The target was phenyloxazoline synthase MbtB from Actinomycetes.

Target sequence, possibly a single domain: MDKSPNPTEQDLRETLAPLLGIDPAEIDPDANLVVLGLSSLEIMRLISRWRKSGVPAQFDALVAAPTLNGWIAHFAAVTGAPAVESGTGR

Starting nanobody, numbered sequentially along the chain: EVQLVESGGGLVQPGGSLTLSCAASGFLSSLDLVAWYRQAPGKKRELVAGIDSDGDTMYMDSVKGRFTISRDNAKNSVYLQMNSLRAEDTAVYYCAAYREGYPGEEYWGQGTLVTVSS

Computed backbone of the complex, before any changes:
């Protein structure tokens, strides 16, 4: 049961991995997702799904920082939720 | 199976306006997302604006406030109203559409040229 509309880092990894053709664990949280192969149309499709689930993601913000970390920060900003740190603190 | 045909491109002076149309051969309501892209000479193709099946719109920051995407399911068409045109808006504009599925389906039109020149 989803208690927050914001995708977690793991949610993003599982969503993006099939689109990128790699293992969810292998996505570097600071890697440029567009360079890895994510198309603009795929990004807009994801935004449409997220908006329907209560996350008003903005395309220009997502393409300005197209990384897992950048997207997590954006979701927090648009929903008013605290940002969830991704990766290790080390 | 879905064909997209763009029209409305042409030559316009800076500050001018154009309306681009994208006519779909299938039911527009069955498309989950329709988007406009553009490609200027020597540049990569970039997304301009999109509209989903609920009518929610998305815009690149460079066109926000100047361009409006809309859809008319009765006319089976999507439109891009372009106002306050600038030289940097010169490009071939493409309509693209996506239908969810496994696999998802992606459709593209042939493009229509917009030239903004004084």
């Amino acid at each position: 049961m989803d208690k927050s509309p914001n995708p977690t880092e793991q949610d993003l990894r599982e969503t993006l991995a099939p689109l990128l053709g790699i293992d969810p664990a292998e996505i570097d949280p600071d890697a440029n997702l567009v360079v890895l192969g994510l198309s603009s149309l795929e990004i807009m499709r994801l935004i449409s799904r997220w908006r329907k689930s209560g996350v008003p993601a903005q395309f220009d913000a997502l393409v300005a920082a197209p990384t897992l970390n950048g997207w997590i920060a954006h979701f927090a900003a648009v929903t008013g939720a605290p940002a969830v740190e991704s990766g290790t603190g080390r | 199976e879905v064909q997209l045909v763009e029209s409305g491109g042409g030559l316009v002076q800076p500050g001018g306006s154009l309306t681009l149309s994208c006519a779909a051969s299938g039911f527009l309501s069955s498309l989950d997302l329709v988007a406009w892209y553009r490609q200027a000479p020597g540049k990569k193709r970039e997304l301009v604006a999109g509209i989903d099946s609920d009518g929610d719109t998305m815009y690149m920051d460079s066109v926000k406030g100047r361009f409006t995407i809309s859809r008319d399911n009765a006319k089976n068409s999507v439109y891009l109203q372009m106002n306050s045109l600038r030289a940097e808006d010169t490009a071939v504009y493409y309509c693209a559409a996506y239908r969810e599925g496994y696999p998802g389906e992606e459709y593209w039109g042939q493009g229509t040229l917009v030239t903004v020149s004084s």

The structures and binding effects described here, however plausible, were computed and not measured.

The Ala35Val+Glu100Ile candidate, set against the starting nanobody, was a stronger predicted binder. In CDR3, Glu100 had formed salt bridges with the target's Arg45 and Arg49, whereas isoleucine lay against Ser48 and Arg49. Val35 in CDR1 only grazed the target. Elsewhere some contacts were lost, while the binder's Asp56 gained a salt bridge to target Arg51 and its Ser53 a hydrogen bond to target Lys52. Neither mutation could be credited alone, and both were carried forward as the baseline.

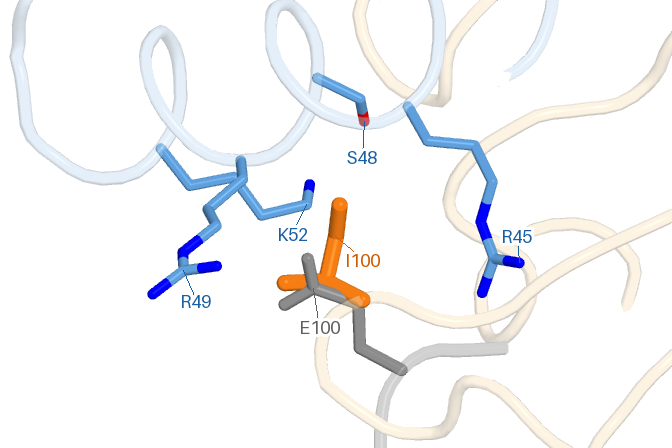
Glu100Ile near target Arg45, Ser48, Arg49 and Lys52, with the old binder laid onto the new pose, the old side chain gray, the new one orange and target residues blue. Here and below, any dashes link polar atoms that lie close in one sampled model; the text goes by what most predictions agree on, which may be fewer bonds.

Asp52Glu+Ile100His, compared with the baseline, was predicted to reduce affinity. In CDR2, Asp52 had only brushed the target's Ser48 and Arg51, and the longer glutamate leaned on the first and paired with the second. His100 kept isoleucine's contact with target Arg49 but lost Ser48. A new salt bridge was thus no guarantee of improvement, and the pair was dropped.

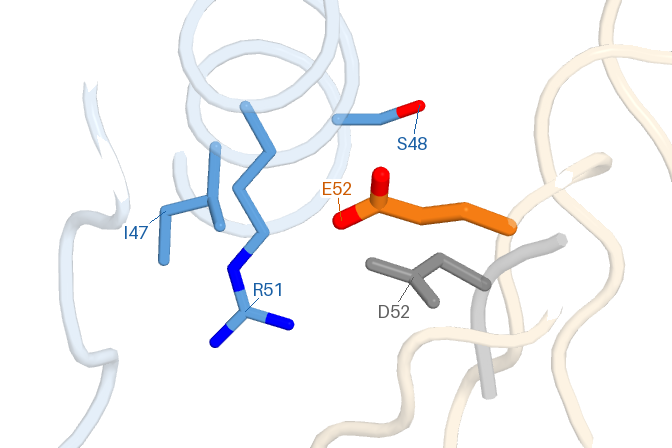
Asp52Glu beside target Ile47, Ser48 and Arg51.

According to the model, Asp56Glu likely enhanced binding. Both acids at this CDR2 position rested against the target's Arg51 and formed a salt bridge with it, but now the binder's Asp52 paired with that arginine too. The extra methylene may have let the loop arrange its negative charges more comfortably around the positive one. This candidate became the baseline.

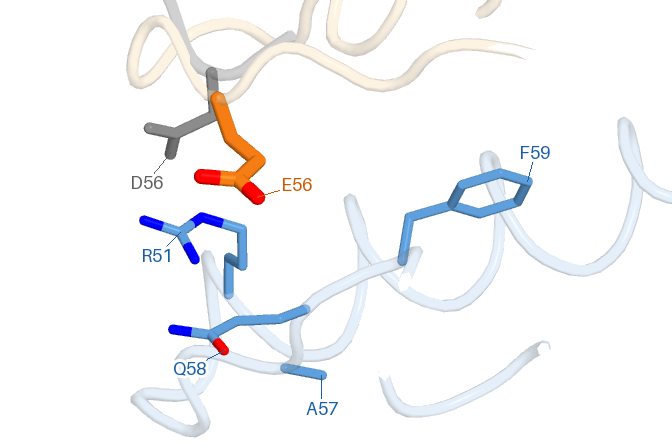
Asp56Glu with target Arg51, Ala57, Gln58 and Phe59.

Next came Leu33Thr+Glu56Trp, which greatly worsened modelled binding. Leu33 in CDR1 had covered the target's Met44 and Arg45, while the smaller threonine met Leu41 and Met44. Trp56 spread over target Met44, Ile47 and Arg51 but could not keep the salt bridge. The nanobody shifted, and its Asp32 lost a salt bridge to target Lys52. The new hydrophobic contacts apparently did not repay these losses, and the baseline stood.

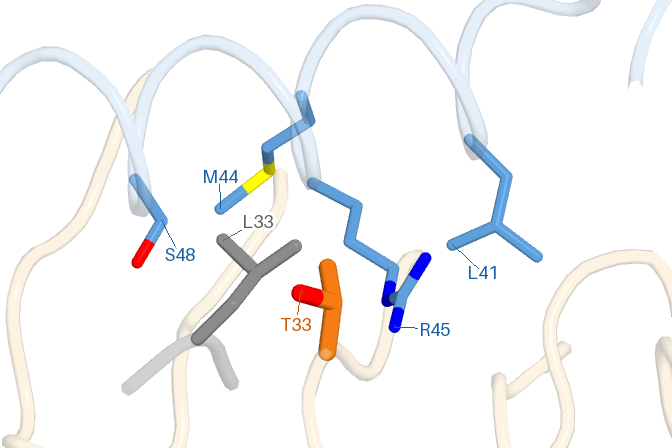
Leu33Thr among target Leu41, Met44, Arg45 and Ser48.

For predicted binding, Val35Ala+Asp52Glu was very harmful. In the baseline, Val35 had lightly touched the target's Leu41 and Met44, and Asp52 had paired with its Arg51. The candidate could not be placed reliably on the target, so no new contacts could explain the result. Asp52Glu had now appeared in two rejected pairs, though never alone.

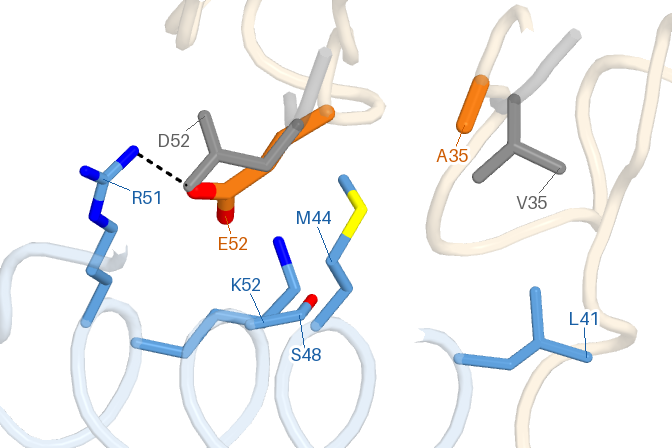
Asp52Glu and Val35Ala with target Leu41, Met44, Ser48, Arg51 and Lys52.

The Tyr59Thr candidate was a weaker computed binder than the baseline and was set aside. Tyr59 in CDR2 had skimmed the target's Met44 and Phe59, and threonine kept only the faint contact with Phe59. So small a difference hardly explained the outcome, although the aromatic ring may have helped support the neighbouring binder residues.

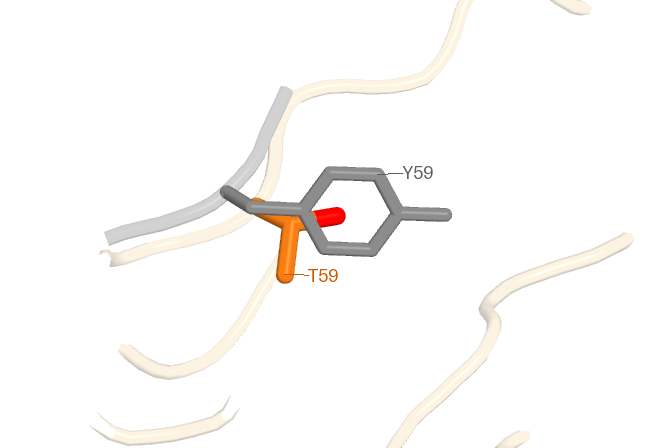
Tyr59Thr, with no target residue close enough to be drawn.

Relative to the baseline, Leu33Tyr+Glu56Ser was predicted to reduce affinity sharply. It replaced the leucine lying on the target's Met44 and Arg45 with a bulkier ring, and removed an acid that had paired with target Arg51. No dependable bound structure emerged. Crowding at binder position 33 was one possible cause, but it could not be separated from the lost charge, and neither mutation was kept.

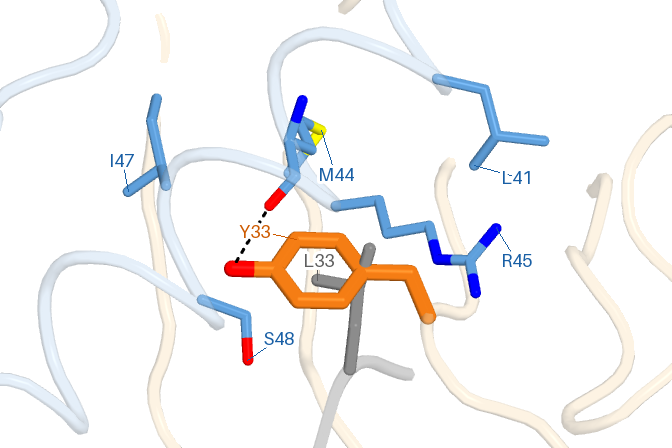
Leu33Tyr near target Leu41, Met44, Arg45, Ile47 and Ser48.

From what the model said, Glu56Gly+Pro103Tyr likely had little effect on binding. Glycine gave up the salt bridge and scarcely reached the target's Arg51. In CDR3, Pro103 had grazed target Arg45, and tyrosine found no lasting partner. The salt bridge from binder position 56 therefore seemed dispensable, unless the tyrosine compensated indirectly. The baseline kept Glu56 and Pro103.

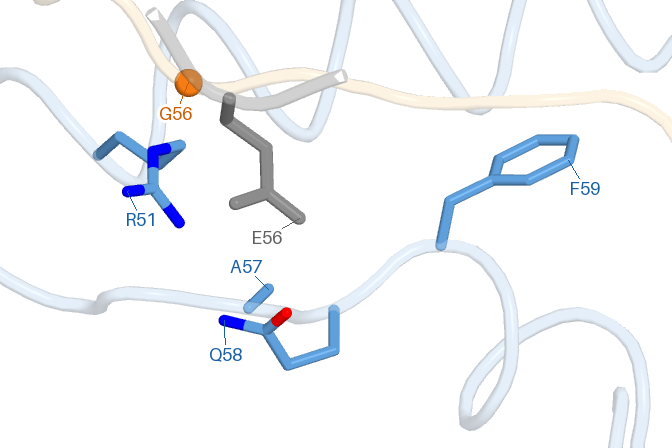
Glu56Gly with target Arg51, Ala57, Gln58 and Phe59.

Then came Ser53Arg+Pro103Gln, which worsened computed binding. Ser53 in CDR2 had been just within reach of the target's Lys52, and arginine put a positive charge close to that lysine. Gln103 lost proline's faint contact with target Arg45. Repulsion between like charges was a reasonable inference, though this rejected pair did not isolate it.

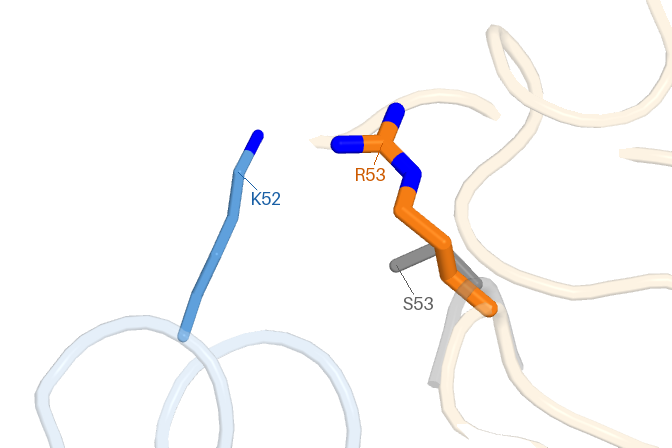
Ser53Arg beside target Lys52.

For modelled binding, Leu33Tyr+Tyr59Met was severely detrimental. The binder's Leu33 had sat against target Met44 and Arg45, while its Tyr59 had made only marginal contacts, and the candidate had no trustworthy placement. Both candidates carrying Tyr33 had now ended this way with different partner mutations, suggesting that a large ring fitted poorly against the target helix. The baseline was unchanged.

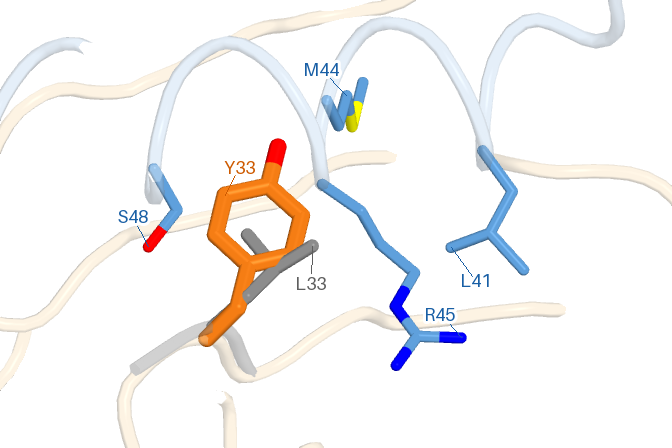
Leu33Tyr, laid onto the earlier design's pose, with target Leu41, Met44, Arg45 and Ser48.

The Asp32Asn+Met58Asn candidate, set against the baseline, was a far weaker predicted binder. Asp32 in CDR1 had formed a salt bridge with the target's Lys52, and Met58 in CDR2 had nestled against its Met44, Ile47 and Phe59. The mutations neutralized the acid and swapped a hydrophobic side chain for a short polar amide. Either could explain why no convincing complex was found, and both were discarded.

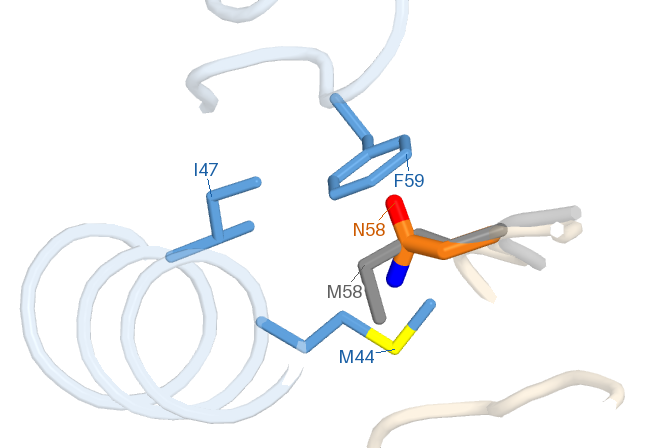
Met58Asn with target Met44, Ile47 and Phe59.

Ile100Arg+Tyr102Arg was expected to lower affinity relative to the baseline. Arg100 lost isoleucine's contacts with the target's Ser48 and Arg49 and merely brushed Lys52. Arg102, like the tyrosine before it, hardly touched target Arg45. The backbone of the binder's Pro103 gained a hydrogen bond to that arginine, but its Asp61 came close to the like charge of target Asp60. Extra positive charge in CDR3 probably suited this basic surface poorly, and the pair was not kept.

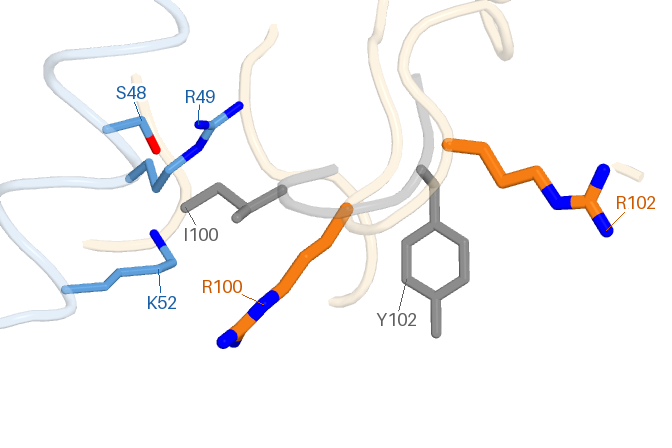
Ile100Arg and Tyr102Arg near target Ser48, Arg49 and Lys52.

By the model's account, Asp52Ser+Met58Val likely diminished binding a great deal. Serine could not reproduce the salt bridge from Asp52 to the target's Arg51, and the short, branched valine presumably lacked methionine's reach across target Met44, Ile47 and Phe59. The bound arrangement was too uncertain to check either explanation, and the baseline stayed.

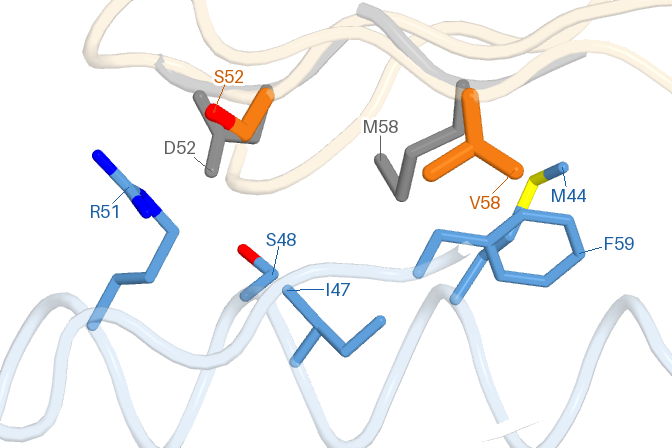
Met58Val and Asp52Ser, laid onto the earlier design's pose, with target Met44, Ile47, Ser48, Arg51 and Phe59.

The next candidate carried Glu56Gln+Met58Val, which made predicted binding much worse and gave no reliable complex. Glutamine removed a charge facing the target's Arg51, while valine again shortened the side chain facing its hydrophobic patch. Because losing the same acid had been tolerated in the Gly56 candidate, suspicion fell mainly on Met58Val. Neither mutation went forward.

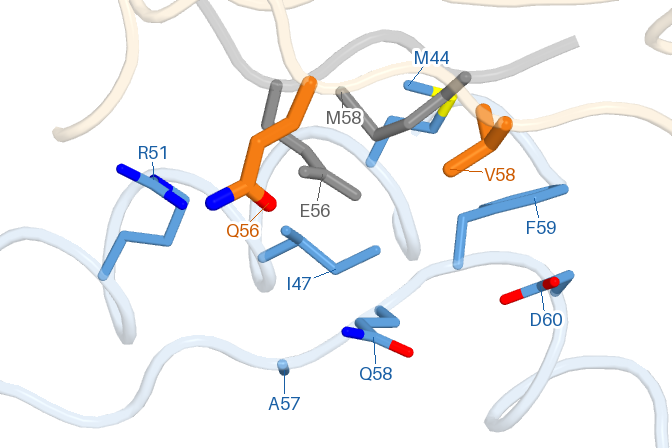
Met58Val and Glu56Gln with target residues including Met44, Ile47, Arg51 and Phe59.

For computed binding, Asp52Thr+Ile100Glu was highly beneficial. Thr52 exchanged a salt bridge with the target's Arg51 for close contact with Ser48 and Arg51, and the binder's Asp54 also settled against that arginine. Glu100, the starting residue, regained its salt bridge to target Arg45. Compact packing in CDR2 and charge pairing in CDR3 may both have helped, so the earlier gain with Ala35Val+Glu100Ile need not have come from isoleucine. This candidate became the baseline.

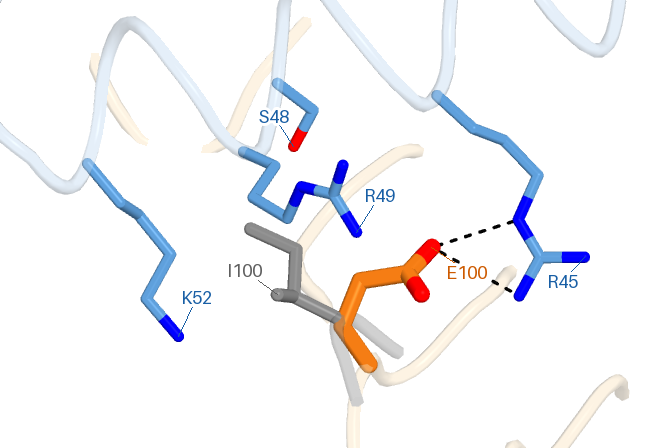
Ile100Glu among target Arg45, Ser48, Arg49 and Lys52.

The Thr52Met+Tyr98Asp candidate was a much weaker modelled binder than this new baseline. Met52 kept threonine's partners and also reached the target's Ile47, but the binder's Asp32 lost a backbone hydrogen bond to target Ser48, and its Asp54 no longer lay against Arg51. In CDR3, Tyr98 had covered target Leu41 and Arg45, whereas aspartate formed a salt bridge with Arg45 and left Leu41. Lost aromatic packing or excess bulk in CDR2 may have outweighed the new charge pair, and the candidate was dropped.

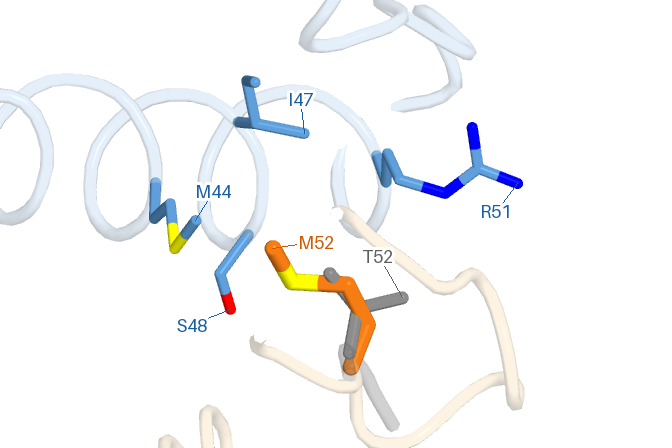
Thr52Met with target Met44, Ile47, Ser48 and Arg51.

Ser53Gly, compared with the baseline, was predicted to preserve affinity. Serine had made only glancing contact with the target's Lys52, and glycine made no steady contact at all. This side chain apparently contributed little, which fitted the idea that arginine there had introduced repulsion. The baseline retained serine.

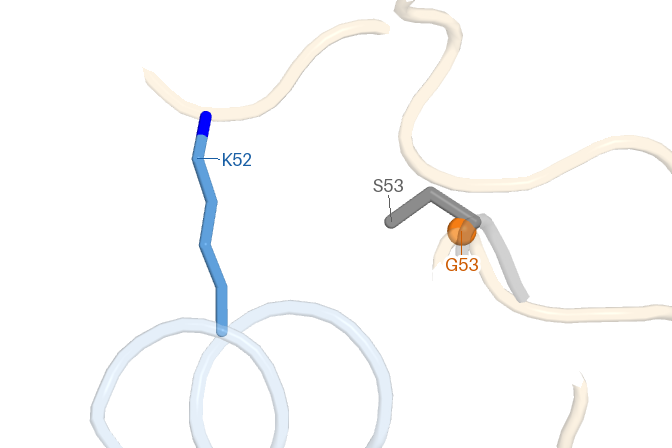
Ser53Gly beside target Lys52.

Judging from the model, Met58Ala+Glu106Ser likely weakened binding greatly. Ala58 still touched the target's Met44 and Phe59 but no longer reached Ile47, and the binder's framework residues Leu47 and Met60 both lost contact with target Ser40. Position 106 in CDR3 had no stable target partner before or after. The shortened side chain at position 58 was therefore the likelier cause, and the pair was rejected.

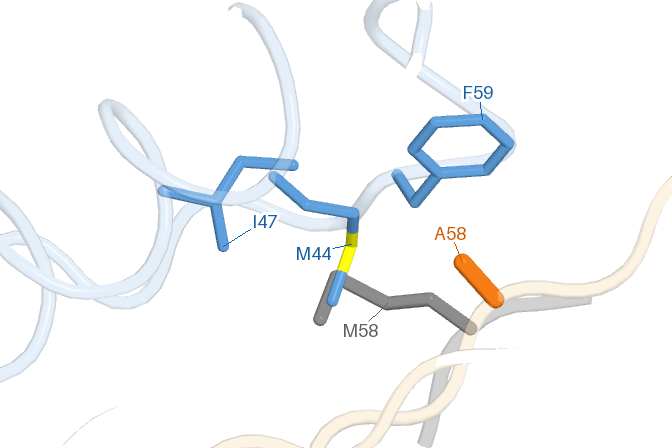
Met58Ala with target Met44, Ile47 and Phe59.

The best design overall was the baseline established by Asp52Thr+Ile100Glu. It differed from the start by Ala35Val+Asp52Thr+Asp56Glu, since position 100 had returned to glutamate. It was predicted to bind far better than the starting nanobody, with a confidently modelled interface.

Final sequence: EVQLVESGGGLVQPGGSLTLSCAASGFLSSLDLVVWYRQAPGKKRELVAGITSDGETMYMDSVKGRFTISRDNAKNSVYLQMNSLRAEDTAVYYCAAYREGYPGEEYWGQGTLVTVSS

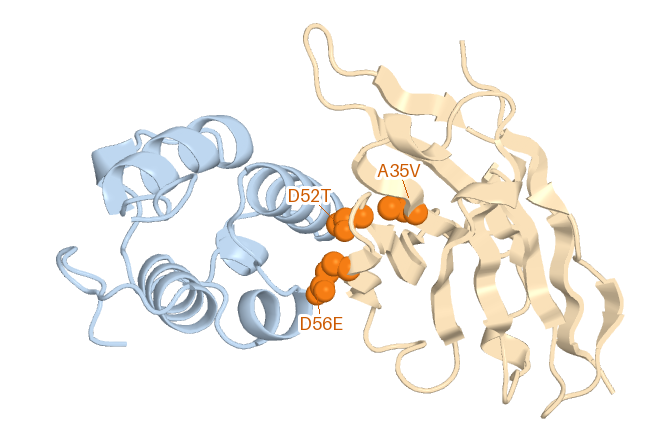
The whole final complex, with the target pale blue, the binder pale orange and the side chains that differ from the start as orange spheres.

The predictions favored a binder that covered the target's hydrophobic patch and met the nearby basic residues with acids. The packing came from a long, flexible Met58 on target Met44, Ile47 and Phe59, an aliphatic Leu33 on target Met44 and Arg45, and an aromatic Tyr98 on target Leu41 and Arg45, supported by the framework's Leu47 and Met60. Among the binder's acids, Asp32 paired with target Lys52, Asp54 and Glu56 with target Arg51, and Glu100 with target Arg45, while framework Lys64 met target Asp60. Glutamate was preferred to aspartate at binder position 56, although that charge did not appear essential. A compact threonine at 52 and valine at 35 belonged to the favored combination, but neither was tested alone.

The predictions disfavored candidates that shortened the binder's Met58, put tyrosine or threonine at 33, lengthened the side chain at 52, removed the ring at 59 or 98, or added arginine at 53, 100 or 102. Most of that evidence came from paired mutations, so the blame on any one was an inference. Across the series, an added salt bridge did not by itself ensure better predicted binding, and the favored designs kept their central hydrophobic side chains.